# Side-chain substitutions in a minibinder against a STAS/SEC14 domain-containing protein

The target is a STAS/SEC14 domain-containing protein from the Bacteroidota/Chlorobiota group.

Target sequence: MKYRINFQISGDFLKVELSGNYPLDKFKEISGDIDKVIDENGISKVLVDLRSFEGRFGVFDGITHIENFREESKLLQFAILDMPMNKEKNDFFENASFNRGYKVLFFYSEIEAKKWLGVENAGEFERVLEKEY

Starting binder sequence: SVREEARRRIRERYRQMLELMKEAHEEKEEIINRPGATEEEIEEAKEKFEEIEGELFEQFLRFVKRVKREARRKLREEEEQ

Backbone model:
Amino acid sequence: MKYRINFQISGDFLKVELSGNYPLDKFKEISGDIDKVIDENGISKVLVDLRSFEGRFGVFDGITHIENFREESKLLQFAILDMPMNKEKNDFFENASFNRGYKVLFFYSEIEAKKWLGVENAGEFERVLEKEY
Amino acid sequence: SVREEARRRIRERYRQMLELMKEAHEEKEEIINRPGATEEEIEEAKEKFEEIEGELFEQFLRFVKRVKREARRKLREEEEQ
Repeated sequence: MKYRINFQISGDFLKVELSGNYPLDKFKEISGDIDKVIDENGISKVLVDLRSFEGRFGVFDGITHIENFREESKLLQFAILDMPMNKEKNDFFENASFNRGYKVLFFYSEIEAKKWLGVENAGEFERVLEKEY
Repeated sequence: SVREEARRRIRERYRQMLELMKEAHEEKEEIINRPGATEEEIEEAKEKFEEIEGELFEQFLRFVKRVKREARRKLREEEEQ
């Protein structure tokens, strides 16, 4: 089983690309890596691109993950780019995040995600982390 | 009110769904963490949990649709009086 994680930064914007297939119990580690990059680089806007990633949280694990978001993340915008077939569950996760004070939205168009984040004109990206497992 | 009762029913069903999912998750974890559990037994336990979770979520979504439909009907009936 093989998967890749790629982090790129432009100003205060972080783009996270996940691809492949991997055990979802490792996502706490990925979440920690995202938090570290956010803190070290003054990130305020995050795009997480899941379109090439095969694994998804089930409802229970997704709610548990949201319950473990750190308080500081309430100051950030998270756009999650996914496939339309996941919309029902994603709408559920949006509501759960909103009810807890987090700005998390799911998108099915990269253009719309970047528009919401206000990063349509993001400049040159710097790659800050790339992991393979 | 009609809307308040609908929200209450949805919240209670949501709580029940999560409680049942937690129980199924604990049963999965018990199997996975047994000494000597085979890869096949572990995978089967994960697949069974995913099936149960999916069914519970689908039941919840159908329940929400039904409750909202009933609430809309009751509100229309109240306006016609």

Every structure and every effect on binding described here comes from computation, not experiment.

## M21V+F57L

In the starting binder, the initial reference, M21 on helix 1 lies against target V59 and F60, and F57 on helix 2 meets target V59, K89 and F92. The predicted consequence of M21V+F57L is stronger binding, and this variant becomes the reference. Both smaller side chains keep the same partners, so they may fit this hydrophobic surface with less crowding.

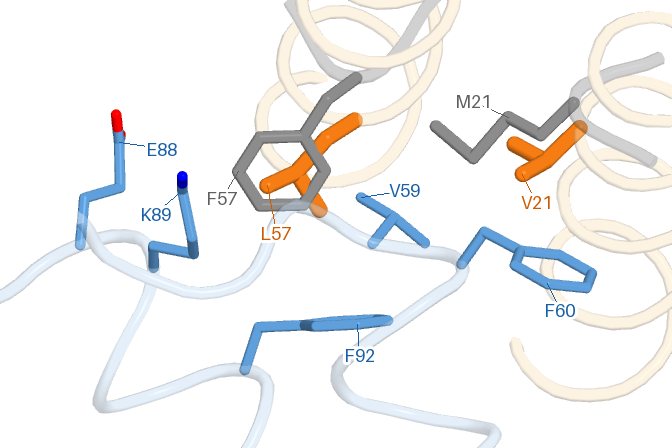
Binder substitutions M21V and F57L beside target V59, F60, E88, K89 and F92, with old side chains gray, new ones orange and target residues blue. Dashes in these pictures mark polar contacts in a single prediction; the discussion ignores those that don't recur across predictions.

## F49I+E53M

On binder helix 2, F49 touches target F60, while E53 rests on target G58 and V59 and hydrogen-bonds to the backbone of V59 and F60. The modelled interface after F49I+E53M is plausibly less stable, so the reference stands. The binder sits differently: I49 still reaches target F60, but M53 has no lasting partner. Methionine cannot replace the carboxylate's hydrogen bonds, a likely cost.

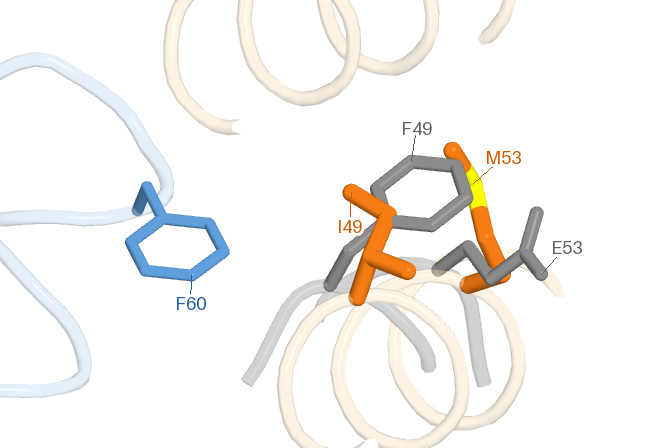
F49I and E53M near target F60, with the old binder superimposed on the new pose.

## L18M+E53D

Binder L18, on helix 1, contacts target I63, and binder E53 holds the backbone of target V59 and F60. L18M+E53D is predicted to tighten the grip, and both substitutions enter the reference. M18 reaches target V59 as well as I63, although binder V21 loses V59. D53 keeps the backbone hydrogen bonds with a shorter, less flexible side chain. Either change could explain the gain.

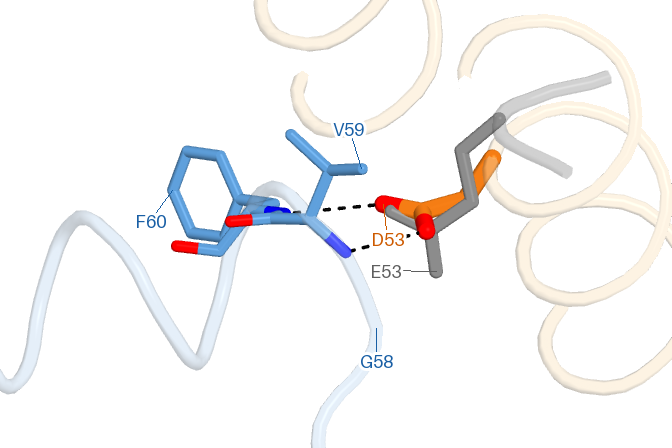
E53D beside target G58, V59 and F60.

## H25F+D53S

Binder H25, on helix 1, leans on target F60, whose backbone binder D53 engages. The computed consequence of H25F+D53S is much weaker binding, and the reference is retained. No reliable placement emerges for the binder. Serine may be too short to replace the carboxylate, though phenylalanine could also be responsible.

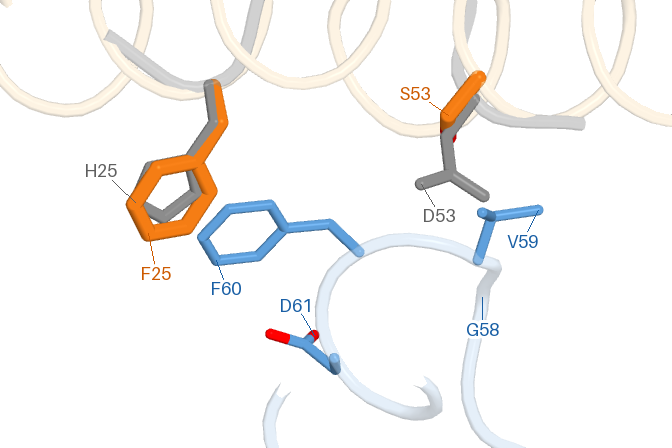
H25F and D53S near target G58, V59, F60 and D61, with the variant placed in the earlier pose.

## F49T+L57F

Binder F49 adjoins target F60, and binder L57 touches target V59, K89 and F92. After F49T+L57F the interface is expected to be less stable, leaving the reference unchanged. The restored phenylalanine at 57 keeps leucine's partners, but T49 makes no persistent contact. Threonine is probably too small to cover the target's ring.

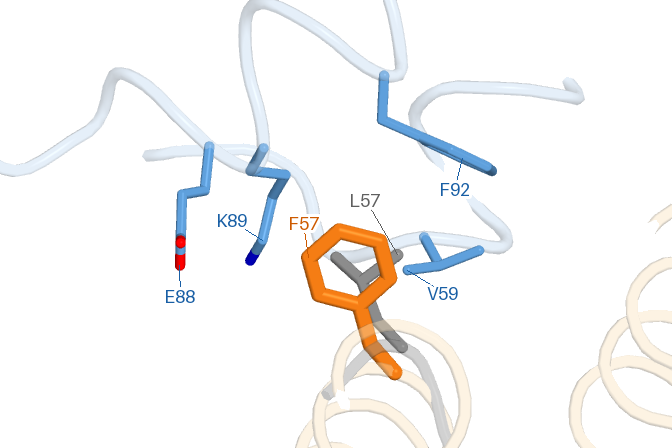
L57F among target V59, E88, K89 and F92.

## F49N+K65L

Binder F49 covers target F60, and binder K65, on helix 2, forms a salt bridge with target E88. F49N+K65L greatly loosens the predicted grip and is discarded. Neither new residue engages the target steadily. Binder V21 regains target V59, but binder D53 loses target G58 and its hydrogen bond to the F60 backbone. Removing the ring may unsettle that neighboring anchor.

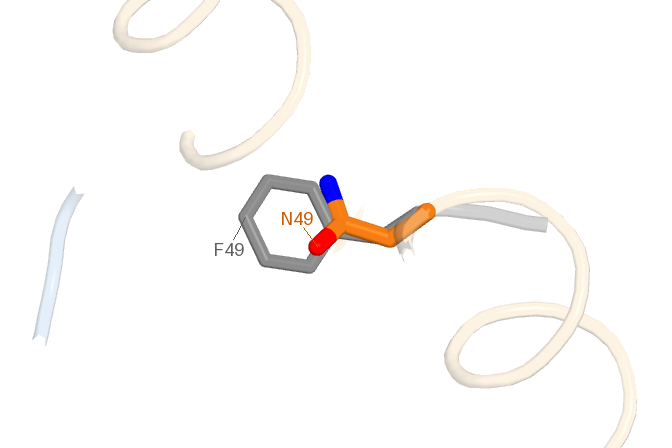
F49N, with the old binder superimposed on the new pose and no target residue close enough to draw.

## M18D+K65M

Binder M18 lies against target V59 and I63, while binder K65 pairs with target E88. The predicted result of M18D+K65M is far weaker binding, so the reference stays. D18 keeps target I63 and forms a salt bridge with target R100, but sits near the like charge of target E67. M65 loses its partner. Gains elsewhere, including a salt bridge from binder K22 to target E67, apparently cannot offset a charge amid hydrophobic residues and the lost E88 pairing.

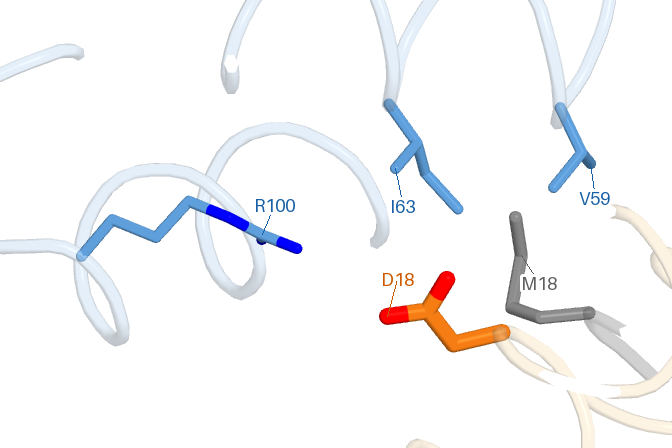
M18D beside target V59, I63 and R100.

## V21S+F60L

Binder V21 touches target F60, and the binder's own F60, on helix 2, meets target F92. The modelled interface after V21S+F60L is much less stable, and neither substitution is kept. S21 only grazes target V59 and F60. L60 retains target F92, but binder M17 loses it. Despite new contacts elsewhere, the smaller side chains probably thin the hydrophobic cover on both target rings.

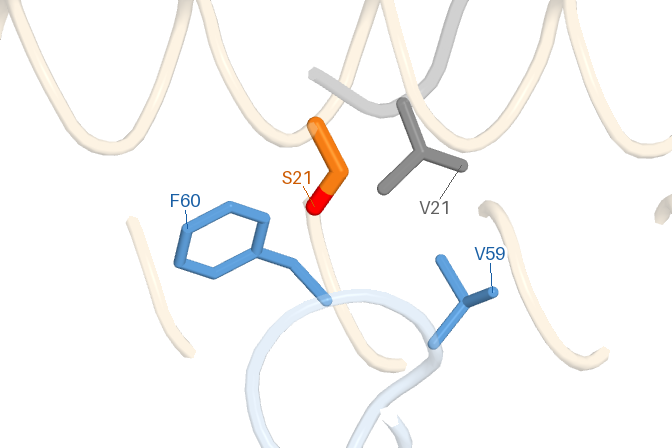
V21S beside target V59 and F60.

## F49Y+K65V

Binder F49 contacts target F60, and binder K65 pairs with target E88. F49Y+K65V is computed to loosen the grip sharply, so the reference remains. Y49 merely brushes target F60 and D61, and V65 finds no steady partner. The added hydroxyl may displace the ring, but its effect is inseparable from the missing salt bridge.

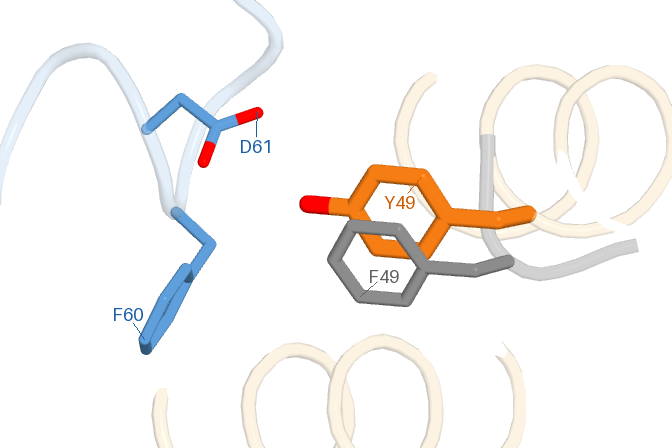
F49Y near target F60 and D61.

## M17T+L61A

Binder M17, on helix 1, touches target F92, and binder L61, on helix 2, touches target E88. The expected consequence of M17T+L61A is much weaker binding, and the variant is set aside. Both residues keep their partners, while binder M18 loses target V59 and other contacts form along helix 1. The contacts explain little, though shorter side chains may bury less surface.

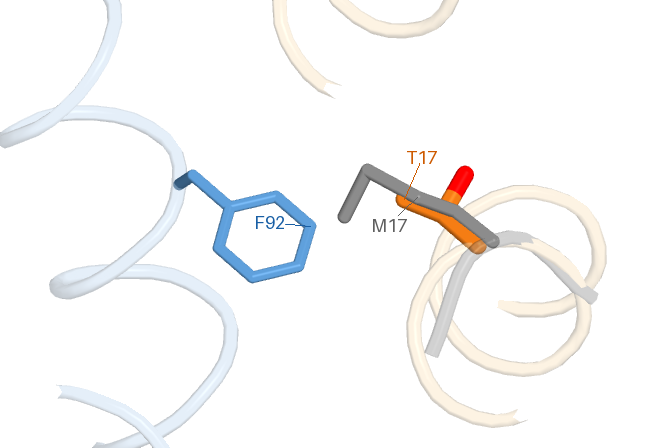
M17T near target F92, with the old binder superimposed on the new pose.

## M18L+F49L

Binder M18 spans target V59 and I63, and binder F49 adjoins target F60. With M18L+F49L the predicted interface is far less stable, and the reference holds. The binder's position becomes uncertain. Since leucine at 18 was compatible with the starting pose, suspicion falls on the lost ring at 49, or on the combination.

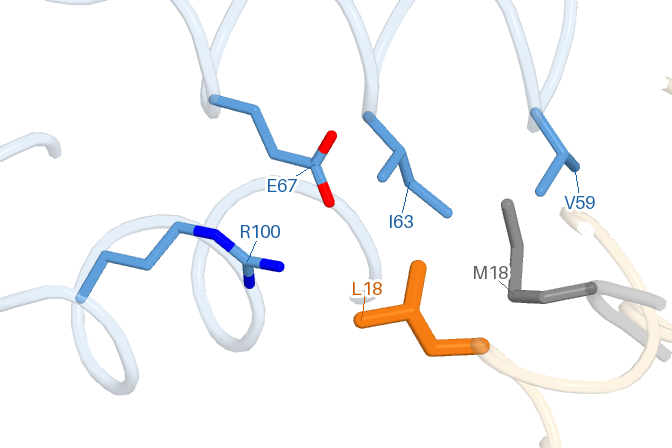
M18L beside target V59, I63, E67 and R100.

## V21M+R34S

Binder V21 contacts target F60, while R34, in a binder loop, has no regular partner. V21M+R34S markedly loosens the modelled grip and is not adopted. M21 reaches target V59 and F60, but binder M18 loses V59 and binder K65 loses target E88. The two methionines may compete for space. S34 stays off the interface, though an indirect effect is possible.

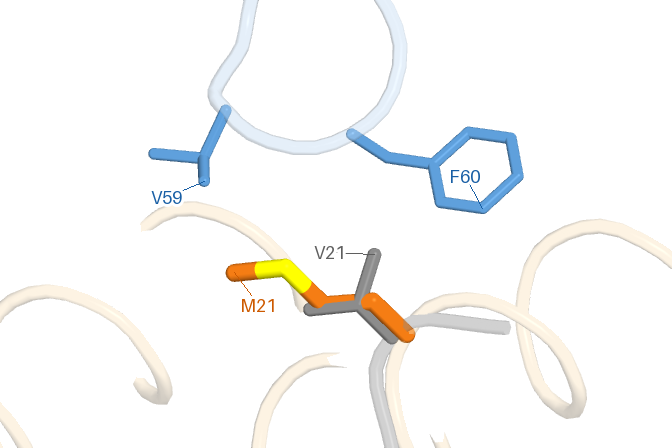
V21M beside target V59 and F60.

## H25R+D53L

Binder H25 rests on target F60, and binder D53 hydrogen-bonds to the backbone of target V59 and F60. The predicted consequence of H25R+D53L is greatly weakened binding, so the reference is unchanged. No dependable arrangement of the complex appears. Leucine's side chain cannot accept hydrogen bonds, and arginine may fit poorly where histidine sat.

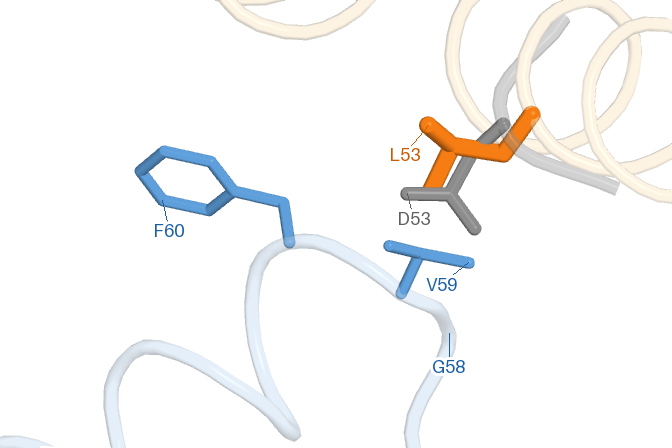
D53L near target G58, V59 and F60, with the variant placed in the earlier pose.

## M18L+F60M

Binder M18 touches target V59 and I63, and binder F60 meets target F92. The computed interface after M18L+F60M is plausibly less stable, and the reference is kept. L18 reaches only target I63, and M60 scarcely meets target F92. A new hydrogen bond from binder Y14 to target R100 seems insufficient to repay the lost packing.

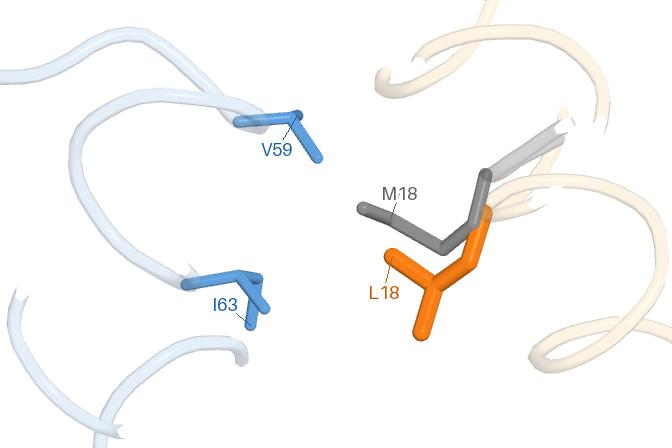
M18L beside target V59 and I63.

## H25E+L57N

Binder H25 contacts target F60, and binder L57 lies among target V59, K89 and F92. H25E+L57N is predicted to loosen the grip severely and is dropped. The binder cannot be placed with confidence. Both substitutions put strongly polar groups against hydrophobic surface, probably at a cost in desolvation.

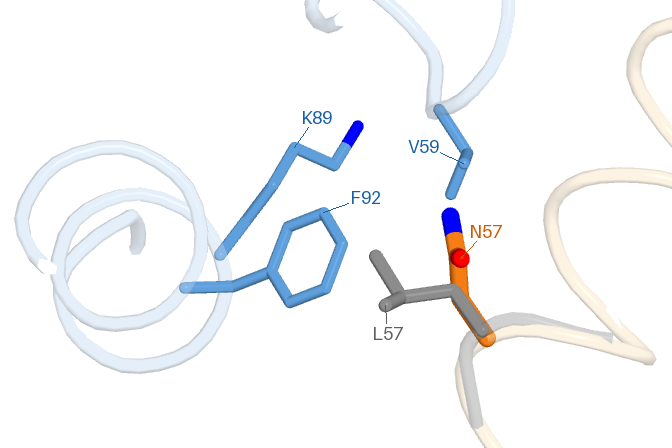
L57N near target V59, K89 and F92, with the variant placed in the earlier pose.

## L57M+L61N

Binder L57 touches target V59, K89 and F92, and binder L61 touches target E88. The predicted consequence of L57M+L61N is stronger binding, and the variant becomes the reference. The pose shifts, and M57 adds target G58 and E88 to its partners. N61 contacts target F92 and hydrogen-bonds to the backbone of E88 and F92. Binder Y14 leaves target F92 for I63, A96 and N99, binder M18 loses target V59, and binder K65 loses its salt bridge. Methionine's reach and asparagine's hydrogen bonds plausibly outweigh these losses together.

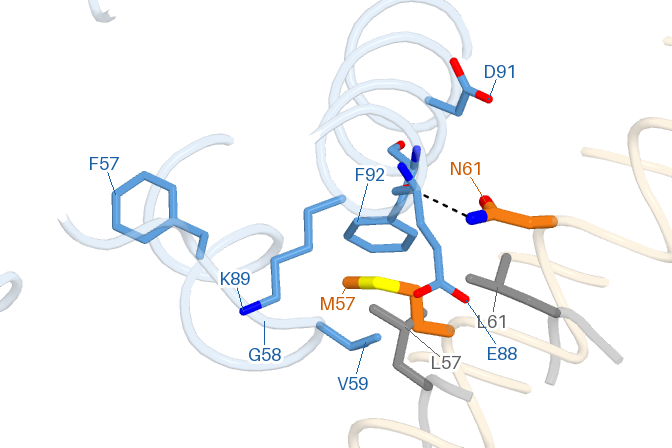
L57M and L61N among target F57, G58, V59, E88, K89, D91 and F92.

## The resulting design

The best design carries L18M+M21V+E53D+F57M+L61N. Its interface is modelled with confidence, and it is predicted to bind far better than the starting binder.

Final binder sequence: SVREEARRRIRERYRQMMELVKEAHEEKEEIINRPGATEEEIEEAKEKFEEIDGELMEQFNRFVKRVKREARRKLREEEEQ

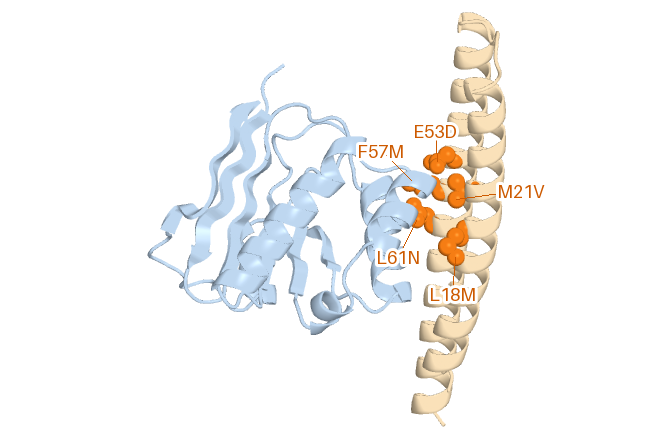
The whole final complex, with the target pale blue, the binder pale orange and side chains that differ from the start as orange spheres.

## What this target wants

The predictions favor hydrophobic cover over target V59, F60, I63 and F92, fixed by hydrogen bonds to the target backbone. All substitutions came in pairs, so individual preferences are inferences.

Around target F60, the favored binder residues are a compact V21, H25 and an aromatic F49. Binder 53 appears to need a carboxylate for the backbone of target V59 and F60, with aspartate in the best design. Binder M18 and Y14 cover target I63, while binder M17 and F60 cover target F92. A flexible, nonpolar M57 spans target V59 and F92, and the amide of binder N61 engages the backbone of target E88 and F92.

The predictions argue against removing the carboxylate at binder 53, replacing the rings at 25, 49 or 60, and placing small polar or charged residues at 17, 18, 21 or 57. Variants replacing binder K65 also fare poorly, but each carries another suspect change, and the best design does without its salt bridge.